# Refining a minibinder against FabZ

The binder covers a mixed surface on FabZ, the 3-hydroxyacyl-[acyl-carrier-protein] dehydratase of a Marinimicrobia bacterium. Helices and loops form a largely nonpolar patch, beside an extended stretch of backbone available for hydrogen bonding.

Target sequence: MDKRSQFNIQDILELLPHRYPMVLIDRIIEIEHGKTLTAIKNVTINEPFFAGHFPSQPIMPAVLILESMAQAGAFLVLNNVPEPLKKNMLFSSITDSKFRAPIVPGDQVKIKMQLAKIRLGAVKLIGKAFVDDKLVAEANLMANIVNRAGS

Starting binder, 93 residues: SARRIIEVYIEYELRGKTYEVDLIIPDVPEDITEEELRELIRERREEILKKIREKVKDEEIAEFLYGELALLAMAILFGPYAFYEELLEERGN

The two are predicted to dock like this:
């Protein structure tokens, strides 16, 4: 297990299977291993998802905010299990989602994830996203730890 | 085959006003394909928008909220990958 409290993009790419253009977290700036994590997503005008969402008003799609939470949560969980490179997280449900303000180009999103429950590979995560210290999104995510194909 | 209900509820705050909207699709086969679910949502578009318009008078905001609900409904079964790929393909093609 890596016991560092901060991780860069290379560390994220080594642990998670996601690749361009599906990597939606840039850094881990704090971690309490097995409990909580704060990740950063920088949102720029050049993000590919602005091409189709909203042509007259660039707003990050809600579904991609949830995917950023899912990737941050996967890092929190997999960084604390044996043989993490043989595993993945398969998300099964998202509940209690609220989107309190749009996320737009120029925003730096702080994604705070809390591991609420883990039993027999089933995982519950609580995600909150902040811009300028204001809560802009939240959700509960349910997932399972699974083996990676080909491992 | 097993069937399920897709329910999406969002609370969205824009410029100090809170919008609480939902999308409910009953009786969805668990083995439904991505294309079939997209079509099912599209068939219900006017029904869903009618409910949103009961709460939301600004048409641009109503359309925005519909779009968010539709994407979230798809993501429950398929994750965001299909829609992210579609977003990339719409630029310039």

The binder's first strand pairs with the backbone of target Phe99. Its second helix lies against target His53, Phe54, Ala62 and Val63, while its third reaches target Pro21, Met22 and Leu64. All structures and binding effects here are computed from models, not measured.

Each trial makes replacements in the working design, the best binder so far, and is compared with it.

## Trial 1: Y9H

Binder Tyr9, on the first strand, only grazes target Ser97. With histidine, computed binding goes up, and the replacement is kept. His9 has no stable target contact, but binder Glu11 gains a backbone hydrogen bond with target Ser97, suggesting an indirect benefit to strand pairing.

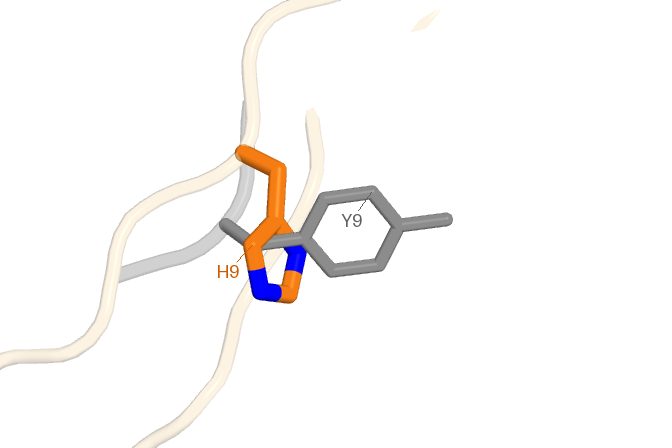
Y9H, with the old side chain gray and the new one orange; target residues, blue in close-ups, are too distant to appear here. Dashes in these pictures mark polar contacts in a single prediction; the text counts only contacts that most of the models share.

## Trial 2: Y84N/L87E

In the third helix, Tyr84 touches target Pro21, Met22 and Leu64 and hydrogen-bonds to the Pro21 backbone. Binder Leu87 meets target Phe49, His53, Pro61 and Leu64, sharing a backbone hydrogen bond with Gly52.

Computed binding goes down, so both replacements are dropped. Neither new residue holds a contact, and the binder shifts. Polar groups probably suit this greasy patch poorly, though the two effects cannot be separated.

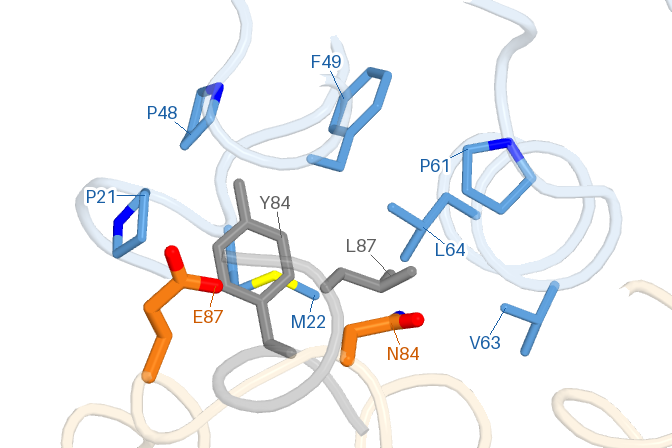
Y84N/L87E among target Pro21, Met22, Phe49, Pro61 and Leu64.

## Trial 3: F83V

Phe83, also in the third helix, rests against target Val63 and Leu64. Valine sends computed binding sharply up and joins the working design. It touches only Val63, and binder Leu14 loses target Pro102. These losses do not explain the gain; perhaps the ring crowds the interface.

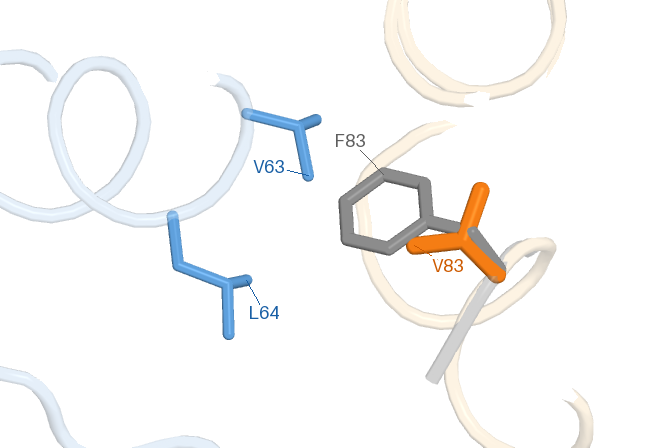
F83V beside target Val63 and Leu64.

## Trial 4: L87T

Binder Leu87, which spans target Phe49, Gly52, His53, Pro61 and Leu64, now changes alone. Computed binding falls steeply, and leucine stays. Thr87 reaches only target Gly52, without the backbone bond. Elsewhere, contacts with target Pro48, Pro55 and Val63 are lost, although binder Val83 gains Leu64. Threonine seems too short and polar for this site.

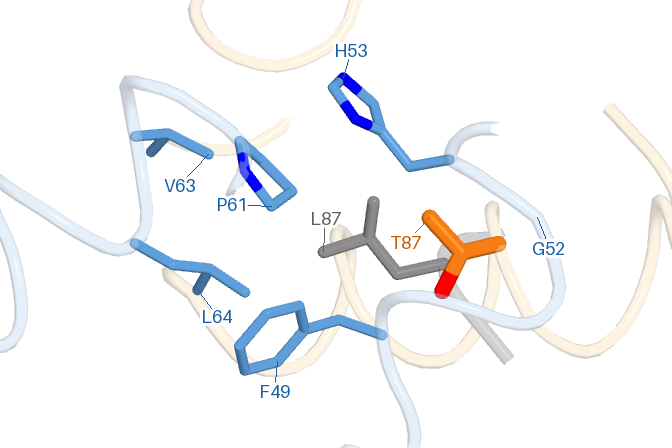
L87T with target Phe49, Gly52, His53, Pro61 and Leu64.

## Trial 5: Y81W

Tyr81 leans from the third helix onto target Met22. Computed binding is essentially unchanged with tryptophan, so tyrosine remains. Trp81 adds target Pro21, and binder Leu14 regains target Pro102, a reminder that extra contact need not improve a prediction.

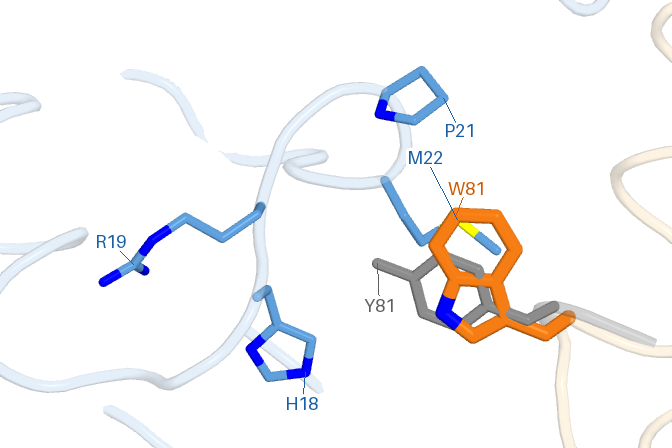
Y81W near target His18, Arg19, Pro21 and Met22.

## Trial 6: L71I/Y81W

The same tryptophan is paired with a replacement of second-helix Leu71, which touches target Val63. Computed binding goes far down, and the pair is discarded. Ile71 still meets Val63, and Trp81 behaves as before. Since Y81W alone is neutral, L71I is the likely cause, perhaps because branching near the backbone fits this helix poorly.

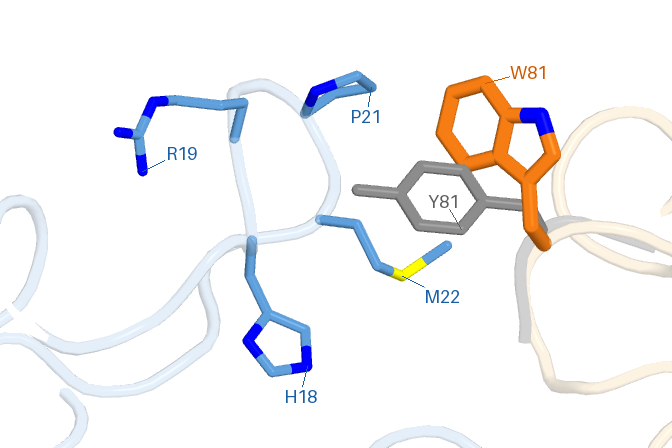
The Y81W replacement of this pair, with target His18, Arg19, Pro21 and Met22.

## Trial 7: V83L

Binder Val83 sits against target Val63. Lengthening it to leucine brings computed binding down, so valine stays. Leu83 keeps that contact, but binder Tyr84 loses its packing against target Pro21 and Met22, while binder Leu88 picks up Pro21 and Phe49. With phenylalanine also trailing valine, space here appears limited.

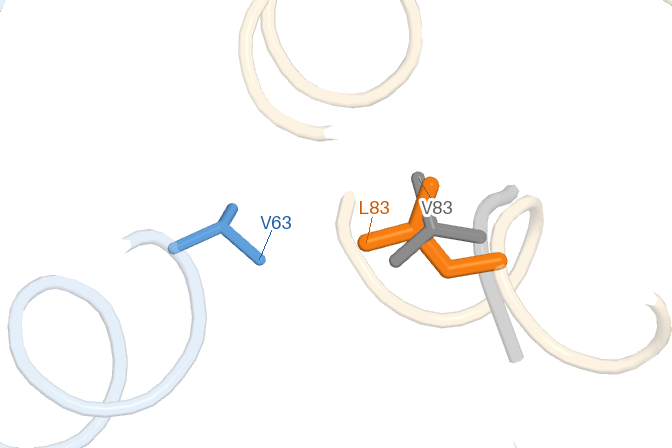
V83L beside target Val63.

## Trial 8: P80L

Pro80, early in the third helix, contacts target Met22 and Glu67. The result is a large drop in computed binding, and proline is retained. Leu80 keeps both partners and adds target Leu64, so contacts do not explain it. Proline's rigid ring may help position the helix.

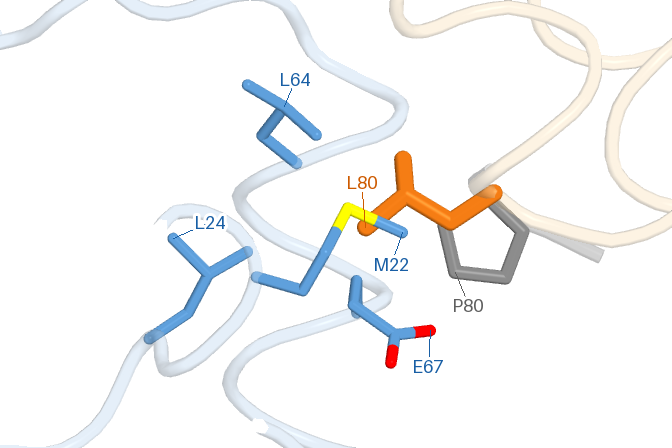
P80L with target Met22, Leu24, Leu64 and Glu67.

## Trial 9: L71V

Binder Leu71, against target Val63, is shortened to valine. Computed binding goes down sharply, and the replacement is rejected. Val71 still touches Val63, but binder Leu87 loses target Phe49 and His53. Like isoleucine, valine branches near the backbone, which may disturb how the helices sit.

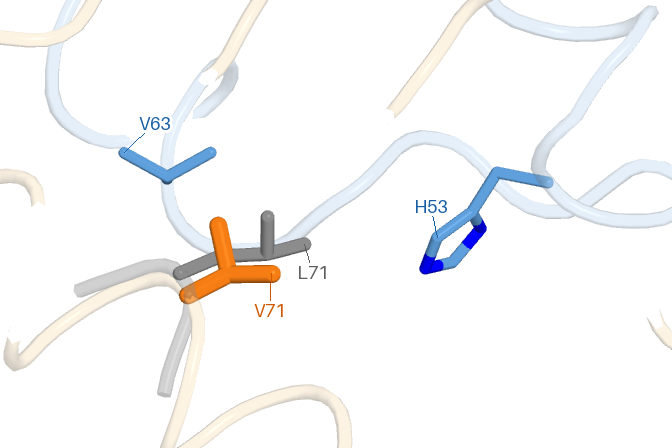
L71V near target His53 and Val63.

## Trial 10: L72R/Y84L

Second-helix Leu72 touches target Val63, and binder Tyr84 covers target Pro21 and Met22. Computed binding goes up, and both replacements are carried forward.

Arg72 lies along target Val63 and Leu66 and hydrogen-bonds to Ser97 and the Ile94 backbone. Leu84 keeps the tyrosine's partners and adds target Pro48 and Phe49. Among other adjustments, binder Glu11 loses its bond to target Ser97. Arginine's polar reach, leucine's nonpolar fit or both could account for the gain.

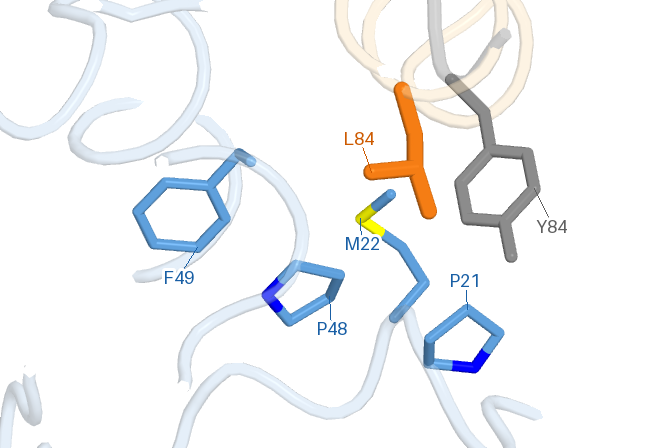
Y84L among target Pro21, Met22, Pro48 and Phe49.

## Trial 11: E13M/L84R

First-strand Glu13 pairs with the backbone of target Phe99 and touches Arg100; binder Leu84 covers target Pro21, Met22, Pro48 and Phe49. Together the replacements lower computed binding, and neither is kept. Met13 preserves the strand contacts, whereas Arg84 holds only Met22. This points to a charge misplaced on a nonpolar patch, without isolating it.

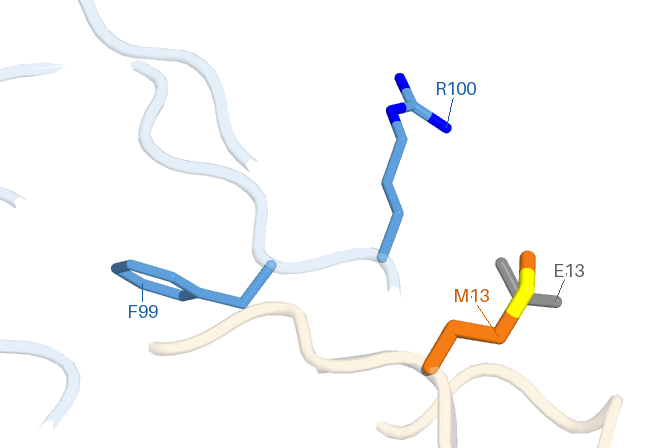
E13M beside target Phe99 and Arg100.

## Trial 12: E68K

Glu68, in the second helix, hydrogen-bonds to target His53 and the Ala62 backbone. Reversing its charge drives computed binding far down, so glutamate stays. The variant cannot be placed reliably on the target, leaving its contacts unknown. Lysine's charged tip cannot accept hydrogen bonds, a plausible cause.

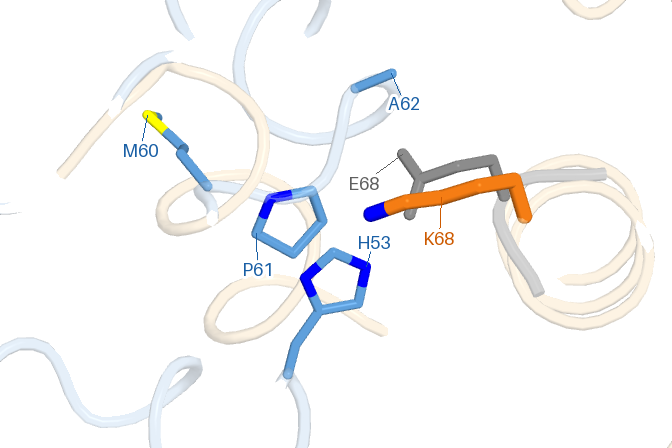
E68K laid onto the earlier design's pose, with target His53, Met60, Pro61 and Ala62.

## Trial 13: E11V/E68D

Binder Glu11 touches target Lys98 and pairs with the Phe99 backbone. It changes along with binder Glu68, the partner of target His53 and Ala62. Computed binding drops heavily, and the working design stands.

Val11 keeps its contacts and adds a backbone bond to target Ser97, but Asp68 makes neither of glutamate's hydrogen bonds. Aspartate probably falls short despite having the same charge, though E11V may contribute.

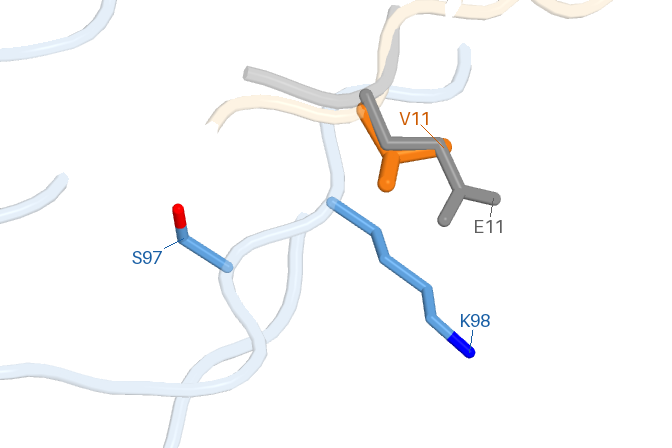
E11V beside target Ser97 and Lys98.

## Trial 14: Y12L/L84N

First-strand Tyr12 rests on target Phe99 and Pro102, and binder Leu84 on the patch around target Pro21 and Phe49. Computed binding goes down a long way, and both replacements are set aside. No trustworthy bound arrangement emerges. Nonpolar packing may suffer at either site or both.

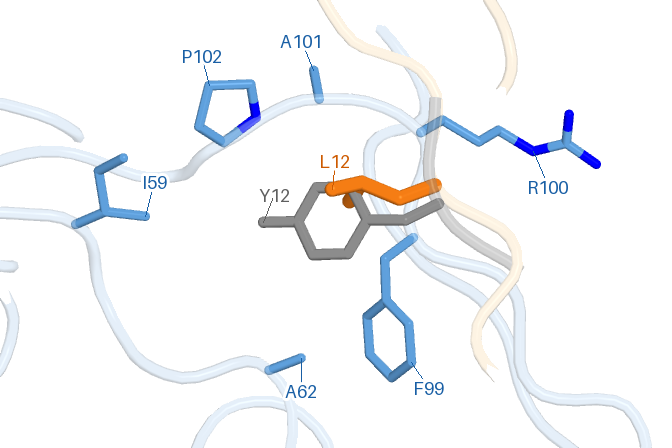
Y12L with target Ile59, Ala62, Phe99 and Pro102.

## Trial 15: Y12F/Y81F

Two binder tyrosines become phenylalanine. Tyr12 contacts target Phe99 and Pro102, while Tyr81 now touches target Pro21 and Met22 and hydrogen-bonds to the Arg19 backbone. Computed binding declines, so both tyrosines stay.

Phe12 trades target Pro102 for Ala62, and Phe81 keeps its packing without the hydrogen bond. Binder Arg72 also loses its bond to target Ile94. Either hydroxyl could matter.

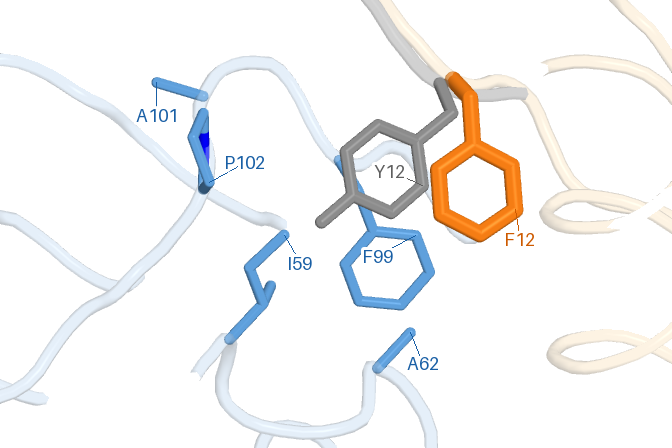
Y12F with target Ile59, Ala62, Phe99 and Pro102.

## Trial 16: Y12A

Binder Tyr12, against target Phe99 and Pro102, now changes alone. With alanine, computed binding goes down, and tyrosine is retained. Ala12 merely brushes Phe99, and binder Leu14 loses target Pro102. The ring likely helps seat the strand against this loop.

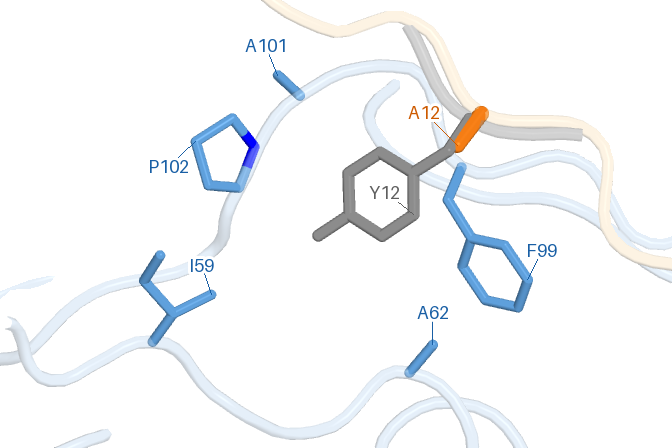
Y12A near target Phe99, Ala101 and Pro102.

## Trial 17: L71V

This replacement returns in a new setting, with binder Leu71 now next to Arg72 and touching target Pro61. Computed binding falls far, and leucine stays. Val71 only skims target Val63, and Arg72 loses its bond to target Ile94. In both settings, leucine appears to support other binder residues' contacts.

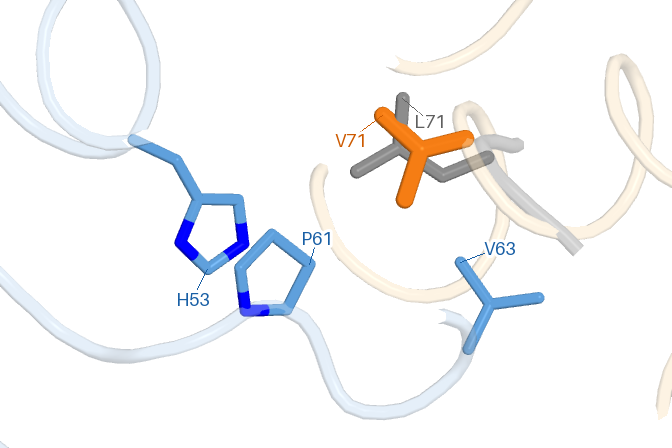
L71V with target His53, Pro61 and Val63.

## The final design and what the target favors

The best design comes from trial 10 and carries Y9H/L72R/F83V/Y84L. Its computed binding is far above that of the start, and its interface is predicted with confidence.

Final sequence: SARRIIEVHIEYELRGKTYEVDLIIPDVPEDITEEELRELIRERREEILKKIREKVKDEEIAEFLYGELALRAMAILFGPYAVLEELLEERGN

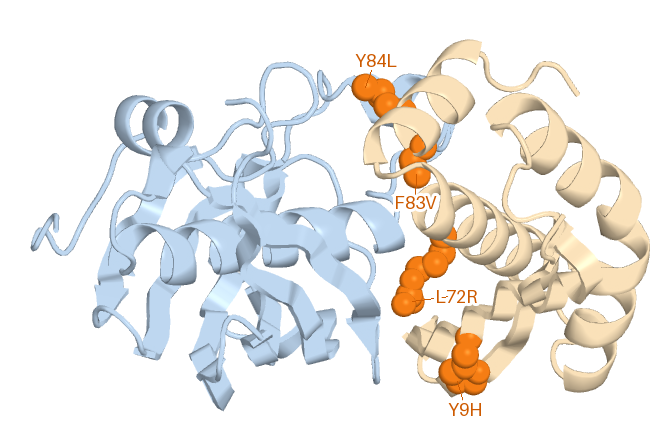
The whole final complex, with the target pale blue, the binder pale orange and side chains that differ from the start as orange spheres.

Along the binder's first strand, the predictions favor backbone pairing from positions 11 and 13 to target Phe99, tyrosine at 12, and histidine over tyrosine at 9. In the second helix, they favor Glu68 reaching target His53 and Ala62, and leucine at 71. Arg72, bonding to target Ile94 and Ser97, is favored in combination with binder Leu84.

In the third helix, the preferred pattern is proline at 80, tyrosine or tryptophan at 81, a compact valine at 83, and leucines at 84 and 87 over the target's nonpolar patch. The predictions argue against polar replacements for those leucines, extra bulk at 83, valine or isoleucine at 71, and a shorter or oppositely charged side chain at 68.